Biochemist: The target is a DUF4242 domain-containing protein from Rhodobacterales: MKHWLAIHTYSNNETKREWQSPPESGPSTDEEFIRIGTFKNAKCLQQWMGTEDFFFCHWKAETEDDIYQALKELGSDMTLQTVVYESHRFVSAYKLTGEEIAYPPFKPLSE

The starting design is a nanobody, numbered sequentially along its chain: EVQLVESGGGLVQAGGSLRLSCVASGIPVRKYVMAWYRQPPGNERDWVATINGKRIKYADSVKGRFTVSRDNAKNTLYLQMNSLEPEDTATYYCWDQDRQIWGQGTLVTVSS

A model of the two together, with the target as the first chain:
Amino acid sequence: MKHWLAIHTYSNNETKREWQSPPESGPSTDEEFIRIGTFKNAKCLQQWMGTEDFFFCHWKAETEDDIYQALKELGSDMTLQTVVYESHRFVSAYKLTGEEIAYPPFKPLSE
Amino acid sequence: EVQLVESGGGLVQAGGSLRLSCVASGIPVRKYVMAWYRQPPGNERDWVATINGKRIKYADSVKGRFTVSRDNAKNTLYLQMNSLEPEDTATYYCWDQDRQIWGQGTLVTVSS
């Protein structure tokens, strides 16, 4: 499976408030949160949420469509606009493997 | 101990209706993301519908025909299936997304 950086942008102030507030129902722990983001073909591995109008998620999936399907099944596509970018190199202090770092295929700068 | 038990499956003619129930124990259904999946004979499980808080989402193939609802007092999730087609023939499973657990399934057969 491949690694993906997802950029999620809130649809409006109401959805931003909803995402940034404790829910009436839904996950209260990191374990519950990760399980909710776990699907047959896609898994959310990390989330980085600050106070900006967007936040980031790290997904593992074969294709970007696997991620969009997961978001559809959660209903997150009703509150977020999402763009995903494949990440060919994944390095984390939380998961050291001792393997050589990967390099993405070279693409020359455009224009 | 968390358990999900589906019921209400059976044989129905095309154009007919059926309501499936999923009774949960050990968890309150109102709190968690719950879903219905189905496995047609000889195929993989397919997503049918999800209820997540106040939001409900449906697969395109069932939208307008199937309705998910929740009865929190009975701790039960429902799937109302209308205008059934032979392609809806499958074992239907209740799914708790938060706990990653399946029910045992209930068979629905739609005849022509």
């Amino acid at each position: 499976m491949k690694h993906w950086l997802a950029i999620h942008t809130y649809s409006n102030n109401e959805t931003k408030r909803e995402w940034q507030s404790p829910p009436e129902s839904g996950p209260s722990t990191d374990e519950e949160f990760i399980r909710i983001g776990t699907f047959k073909n896609a898994k959310c591995l990390q989330q980085w949420m600050g106070t900006e109008d967007f936040f980031f998620c790290h997904w593992k999936a074969e294709t970007e469509d696997d991620i969009y399907q997961a978001l559809k099944e959660l209903g997150s596509d009703m509150t977020l606009q999402t763009v995903v970018y494949e990440s060919h190199r994944f390095v984390s202090a939380y998961k050291l493997t001792g393997e050589e770092i990967a390099y993405p295929p070279f693409k020359p700068l455009s224009e | 101990e968390v358990q999900l038990v589906e019921s209400g499956g059976g044989l129905v003619q095309a154009g007919g209706s059926l309501r499936l129930s999923c009774v949960a124990s050990g968890i309150p259904v109102r709190k968690y993301v719950m879903a219905w999946y189905r496995q047609p004979p000889g195929n993989e499980r397919d997503w049918v519908a999800t209820i997540n808080g106040k939001r409900i989402k449906y697969a395109d193939s069932v939208k307008g025909r199937f309705t998910v609802s929740r009865d929190n007092a009975k701790n039960t999730l429902y799937l109302q299936m209308n205008s059934l087609e032979p392609e809806d023939t499958a074992t239907y499973y209740c799914w708790d997304q938060d706990r990653q657990i399946w029910g045992q399934g209930t068979l629905v057969t739609v005849s022509s």

How does it sit?

Structural biologist: CDR1 meets the target loop around Gly26, CDR2 and the framework cover target residues Lys72 to Thr79, and CDR3 lies against the helix carrying Arg35 and Ile36. All structures and binding effects here come from computation, not laboratory measurement.

Biochemist: Take K31R, N52D, D98N and R99P. Binder Lys31, Asn52 and Asp98 hydrogen-bond to target Gly26, Leu74 and Arg35 respectively, and Arg99 pairs with target Glu32.

Structural biologist: Predicted affinity is far lower, and the variant has no reliable placement. Proline may distort CDR3, but the substitutions cannot be separated.

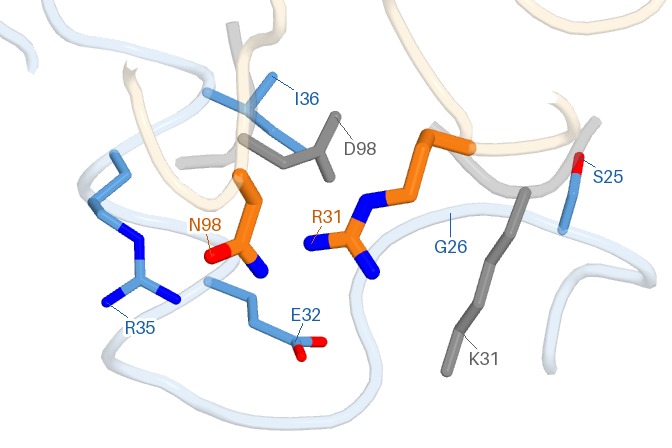
D98N and K31R overlaid on the earlier pose near target Gly26 and Arg35, with old side chains gray, new ones orange and target residues blue. Dashes in these pictures mark polar contacts in a single prediction; the text goes by what most predictions agree on, which may be fewer bonds.

Biochemist: What about K31D with Q100R? Binder Lys31 has that backbone bond, and Gln100 hydrogen-bonds to the backbone of target Arg35 and Thr38.

Structural biologist: It underperforms badly in silico, with no trustworthy pose. An arginine beside target Arg35 could be repelled.

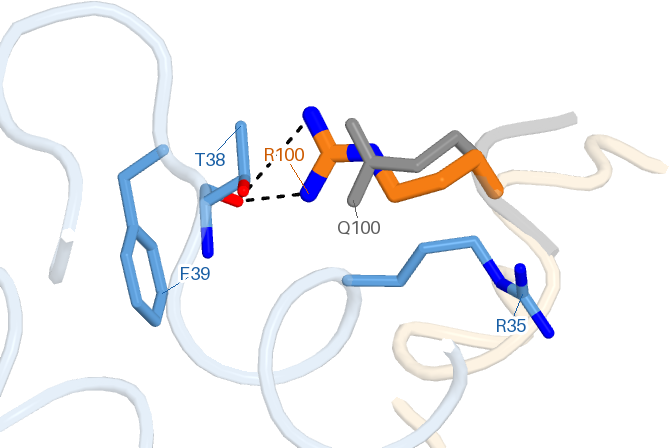
Q100R with target Arg35, Thr38 and Phe39.

Biochemist: And R30F, N52S, R55T and Y58W? Binder Arg30 and Tyr58 graze target Ser25 and Lys72, Asn52 bonds to target Leu74, and Arg55 pairs with target Glu18.

Structural biologist: Predicted affinity is much lower, and the docking is uncertain. Threonine is too short and neutral to replace the salt bridge, which may contribute.

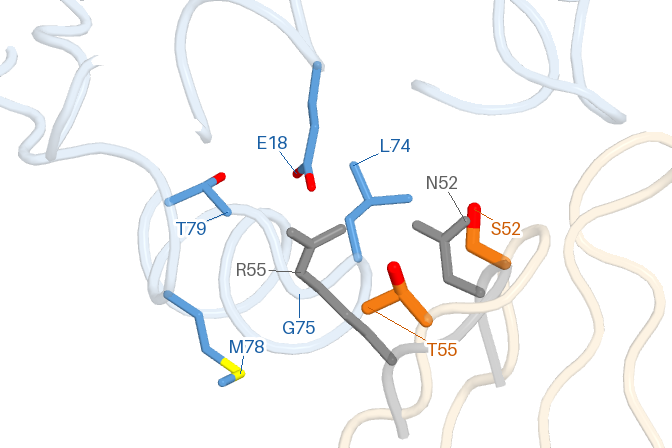
R55T and N52S near target Glu18, Leu74 and Met78.

Biochemist: What does K31H do, replacing the CDR1 lysine whose backbone bonds to target Gly26?

Structural biologist: It outperforms the start in silico and becomes the incumbent. Binder His31 makes no steady contact, and CDR2 loses some packing, so the contacts don't explain the gain.

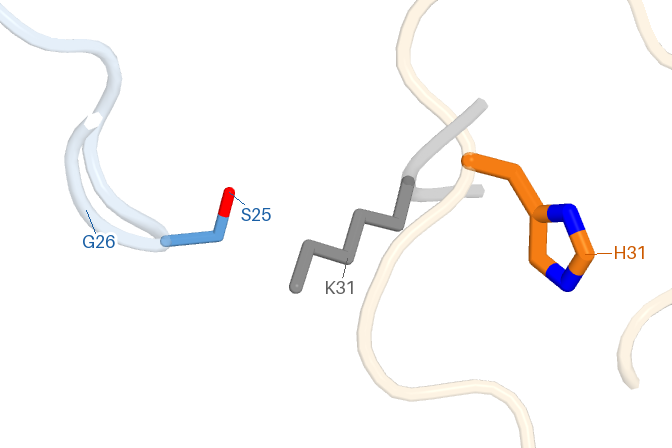
K31H beside target Ser25 and Gly26.

Biochemist: Consider Y32I with V33S. In CDR1, Tyr32 rests on target Pro23 and bonds to Gly26, while Val33 touches target Ile36.

Structural biologist: This falls far below the incumbent in predicted affinity, without a dependable pose. Losing the flat ring against the target's proline-rich loop is a plausible cause.

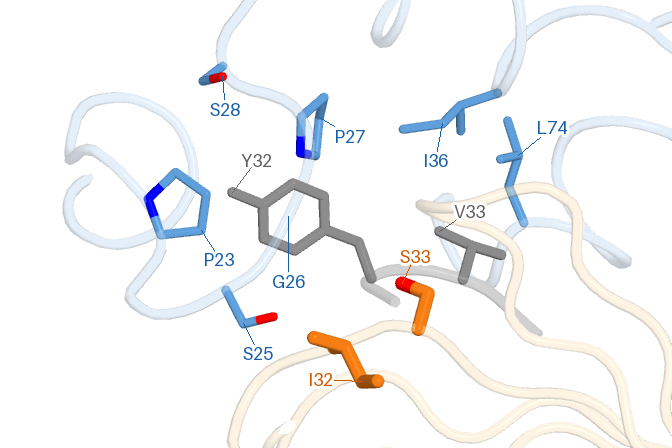
Y32I and V33S near target Pro23, Gly26 and Ile36.

Biochemist: How about I56L and R99S? In the incumbent, Ile56 and Arg99 only brush target Met78 and Arg35.

Structural biologist: Predicted affinity is about the same, so the incumbent stays. Both replacements remain marginal contacts, suggesting these positions carry little load.

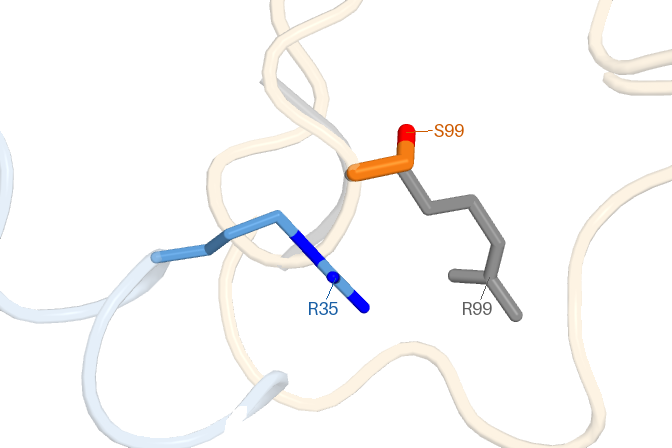
R99S beside target Arg35.

Biochemist: Now R30K, R55I, I56Y and Q97E. Binder Arg30 and Arg55 pair with target Glu32 and Glu18, Ile56 skims target Met78, and Gln97 bonds to target Ile36 and Thr38 and touches Phe39.

Structural biologist: The variant underperforms heavily in silico and cannot be placed with confidence. It removes the charge facing target Glu18 and adds one beside hydrophobic residues; either could hurt.

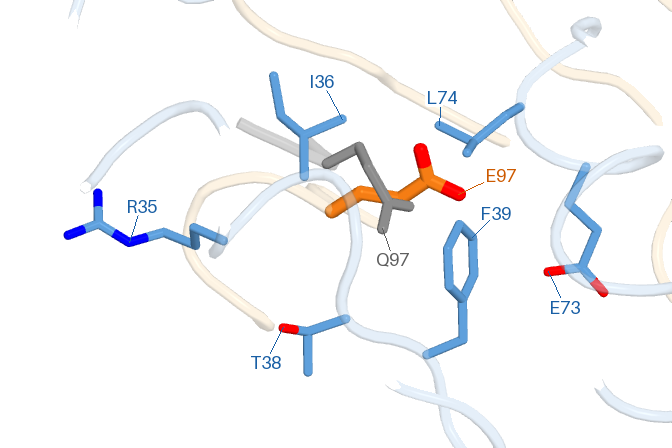
Q97E near target Ile36, Thr38 and Phe39.

Biochemist: And K57R? That CDR2 lysine lies along target Gly75 and Met78 and pairs with Asp77.

Structural biologist: Predicted affinity is essentially unchanged, and the substitution is not kept. Arginine preserves the salt bridge and adds contact with target Lys72, whose like charge may offset any benefit.

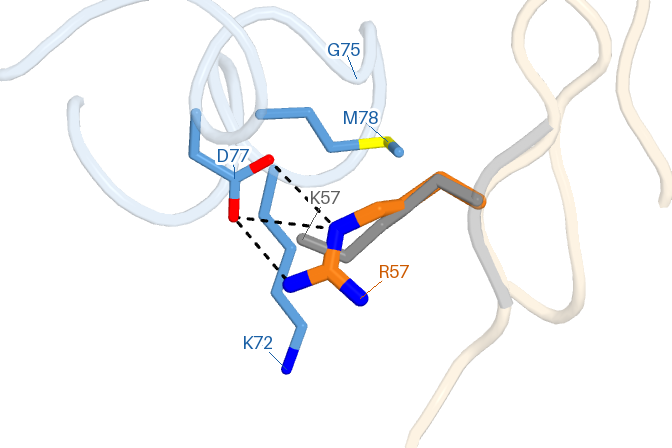
K57R with target Lys72, Gly75, Asp77 and Met78.

Biochemist: Suppose K57R comes with D98V. In CDR3, Asp98 touches target Ile36 and bonds through its backbone to Arg35.

Structural biologist: Predicted affinity is higher, and both substitutions carry forward. Binder Val98 keeps the backbone bond and nestles against target Glu32 and Ile36. Since K57R alone is neutral, valine probably makes the difference, suiting that greasy isoleucine better than a carboxylate does.

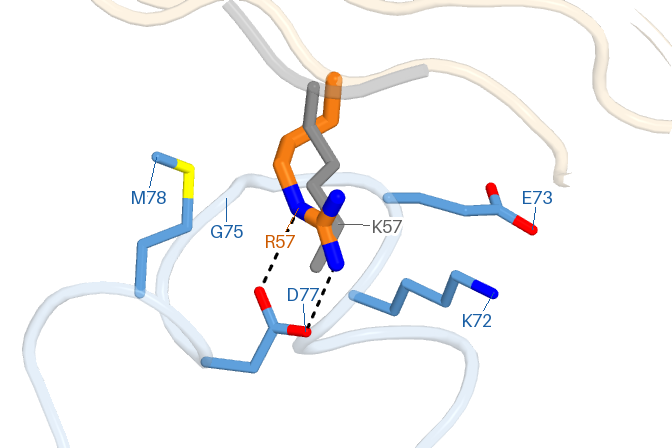
K57R near target Lys72, Asp77 and Met78.

Biochemist: What of I56K, where the binder's isoleucine just reaches target Met78?

Structural biologist: It performs on a par with the incumbent in silico and is set aside. Lysine makes the same glancing contact, as expected at the interface's edge.

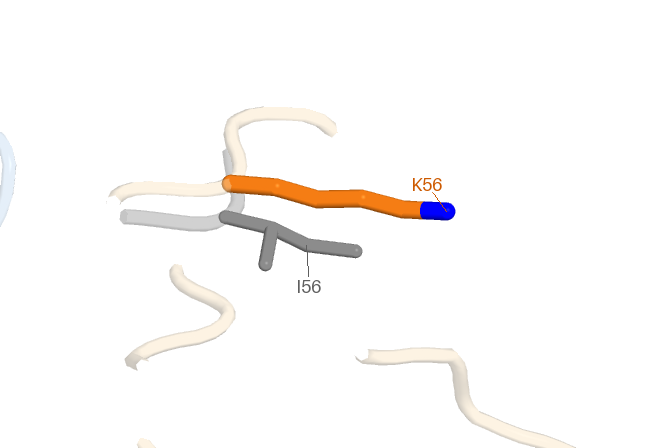
I56K, with no target residue close enough to draw.

Biochemist: Take V33A, G53R, Q97F and R99E. Binder Val33 touches target Ile36, Gly53 has no steady partner, Gln97 bonds to target Ile36 and Thr38, and Arg99 brushes target Arg35.

Structural biologist: This outperforms the incumbent in silico and replaces it. The pose shifts: binder Arg53 bonds to the backbone of target Glu18 and Ser21, Phe97 lies against target Phe39 and Leu74, and Arg30 pairs with target Glu24. Binder Ala33 only grazes target Leu74, Glu99 sits near the like-charged target Glu32, and framework Asp60 loses its salt bridge to target Lys72. The longer reach at 53 and hydrophobic fit at 97 probably outweigh those costs, though neither is isolated.

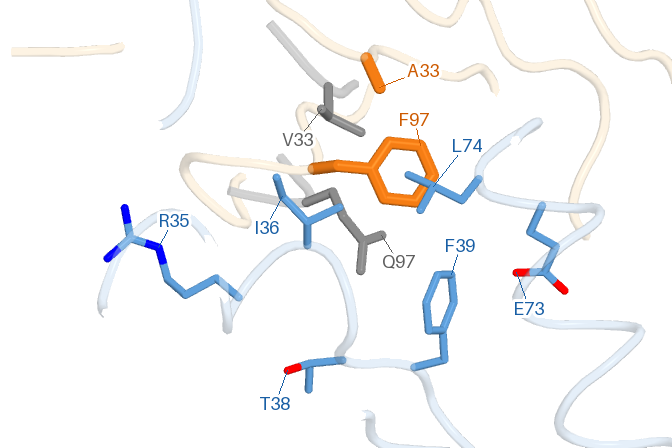
Q97F and V33A near target Ile36, Phe39 and Leu74.

Biochemist: And P28L with F97E? Binder Pro28 rests on target Ser25, and Phe97 on target Phe39 and Leu74.

Structural biologist: Predicted affinity is far lower, with no credible pose. Glutamate again seems ill suited to that hydrophobic patch, although losing the proline could also loosen CDR1.

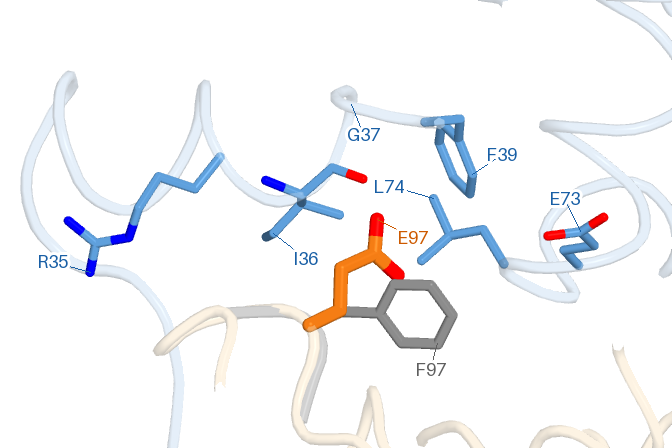
F97E overlaid on the earlier pose near target Phe39 and Leu74.

Biochemist: What happens with T50M? This CDR2 threonine bonds to the backbone of target Glu73 and touches Leu74.

Structural biologist: It underperforms by a wide margin in silico. Methionine contacts target Leu74 and Gly75 but loses the hydrogen bond, and binder Arg30 loses its salt bridge to target Glu24. The site appears to need a small, polar side chain.

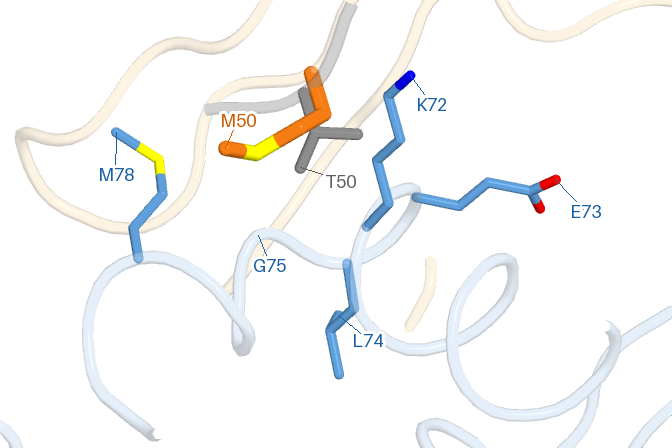
T50M near target Glu73, Leu74 and Gly75.

Biochemist: Consider Y32F and R57Y. Binder Tyr32 contacts target Pro23, Pro27 and Ile36, while Arg57 pairs with target Asp77.

Structural biologist: Predicted affinity is lower. Binder Phe32 keeps the tyrosine's contacts, whereas Tyr57 trades the salt bridge for a hydrogen bond to the backbone of target Gly75. That makes the lost charge the likelier cause.

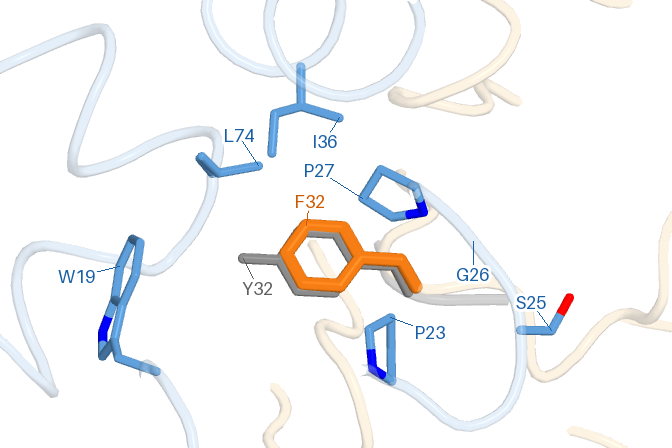
Y32F near target Pro23, Pro27 and Ile36.

Biochemist: How about T50K, R53H, R55T and E99Y? Binder Thr50 bonds to target Glu73, Arg53 to target Glu18 and Ser21, Arg55 pairs with target Glu14 and Glu18, and Glu99 neighbors target Glu32.

Structural biologist: In silico it underperforms severely, and its placement is unreliable. Both arginines facing the acidic helix disappear and position 50 gains bulk, so several causes are plausible.

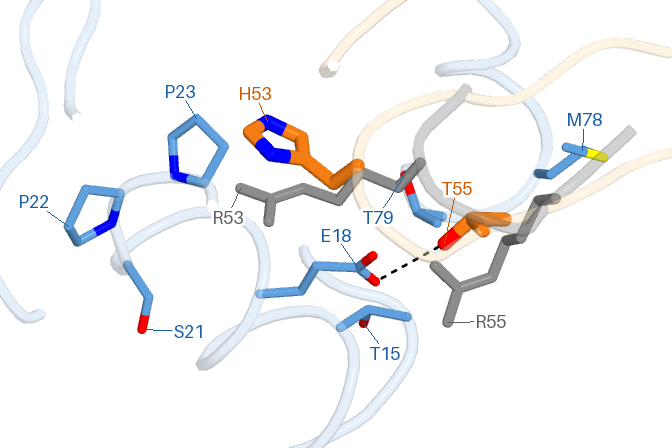
R53H and R55T near target Glu18, Ser21 and Met78.

Biochemist: And Y32F, T50V, N52G and R57Y? Binder Tyr32 lies on the target's prolines, Thr50 and Asn52 bond to target Glu73 and Leu74, and Arg57 pairs with target Asp77.

Structural biologist: Predicted affinity is much lower, and no convincing pose emerges. The drop exceeds that with Y32F and R57Y alone, perhaps because valine and glycine cannot supply those side-chain hydrogen bonds.

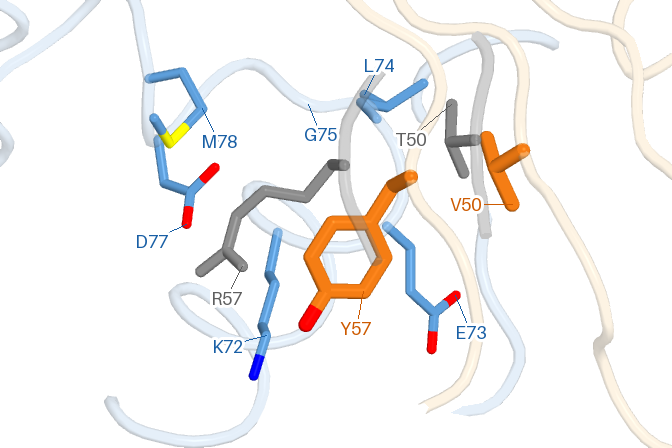
R57Y and T50V near target Glu73, Leu74 and Asp77.

Biochemist: What about I56M with Q100L? Binder Ile56 skims target Met78, and Gln100 bonds to the backbone of target Arg35.

Structural biologist: It underperforms the incumbent in silico. Binder Leu100 touches target Arg35 and Thr38 without the hydrogen bond, and CDR1 loses some packing. Met56 remains peripheral, so the missing amide is the stronger suspect.

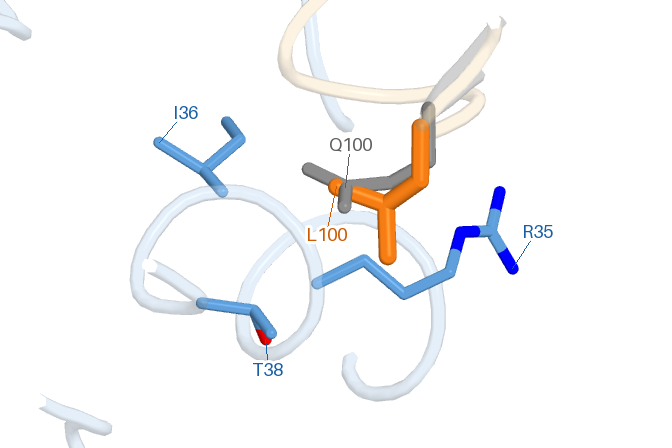
Q100L near target Arg35, Ile36 and Thr38.

Biochemist: Which design is best overall?

Structural biologist: The one carrying K31H, V33A, G53R, K57R, Q97F, D98V and R99E, with a confidently modelled interface and far higher predicted affinity than the start: EVQLVESGGGLVQAGGSLRLSCVASGIPVRHYAMAWYRQPPGNERDWVATINRKRIRYADSVKGRFTVSRDNAKNTLYLQMNSLEPEDTATYYCWDFVEQIWGQGTLVTVSS

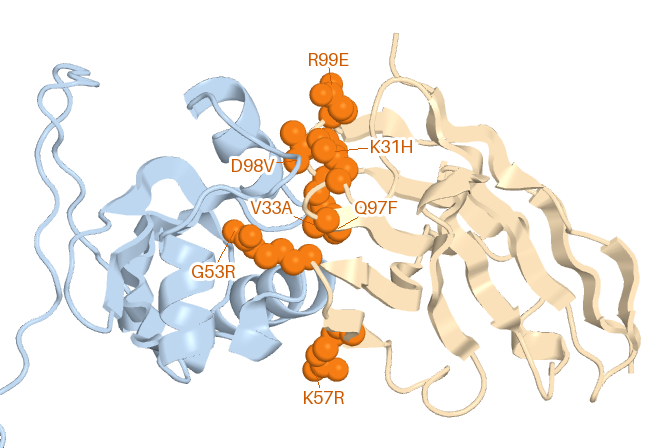
The final complex, target pale blue and binder pale orange, with side chains that differ from the start as orange spheres.

Biochemist: So what does this target want from a binder?

Structural biologist: The predictions favor small, polar side chains at binder positions 50 and 52, bonding to the backbone of target Glu73 and Leu74, with framework Tyr37 and Trp47 alongside. They favor arginines at 53 and 55 facing the helix around target Glu18, and a positive charge at 57 for target Asp77. CDR3 does best with hydrophobic residues at 97 and 98, against target Phe39, Leu74 and Ile36, and a hydrogen-bonding glutamine at 100. In CDR1, they favor histidine at 31 and an aromatic ring at 32 against the target's prolines. Positions 56 and 99 look tolerant. The clearest thing to avoid is bulk at 50; glutamate at 97 and removing the charge at 55 or 57 also look unfavorable, though they appear only alongside other substitutions.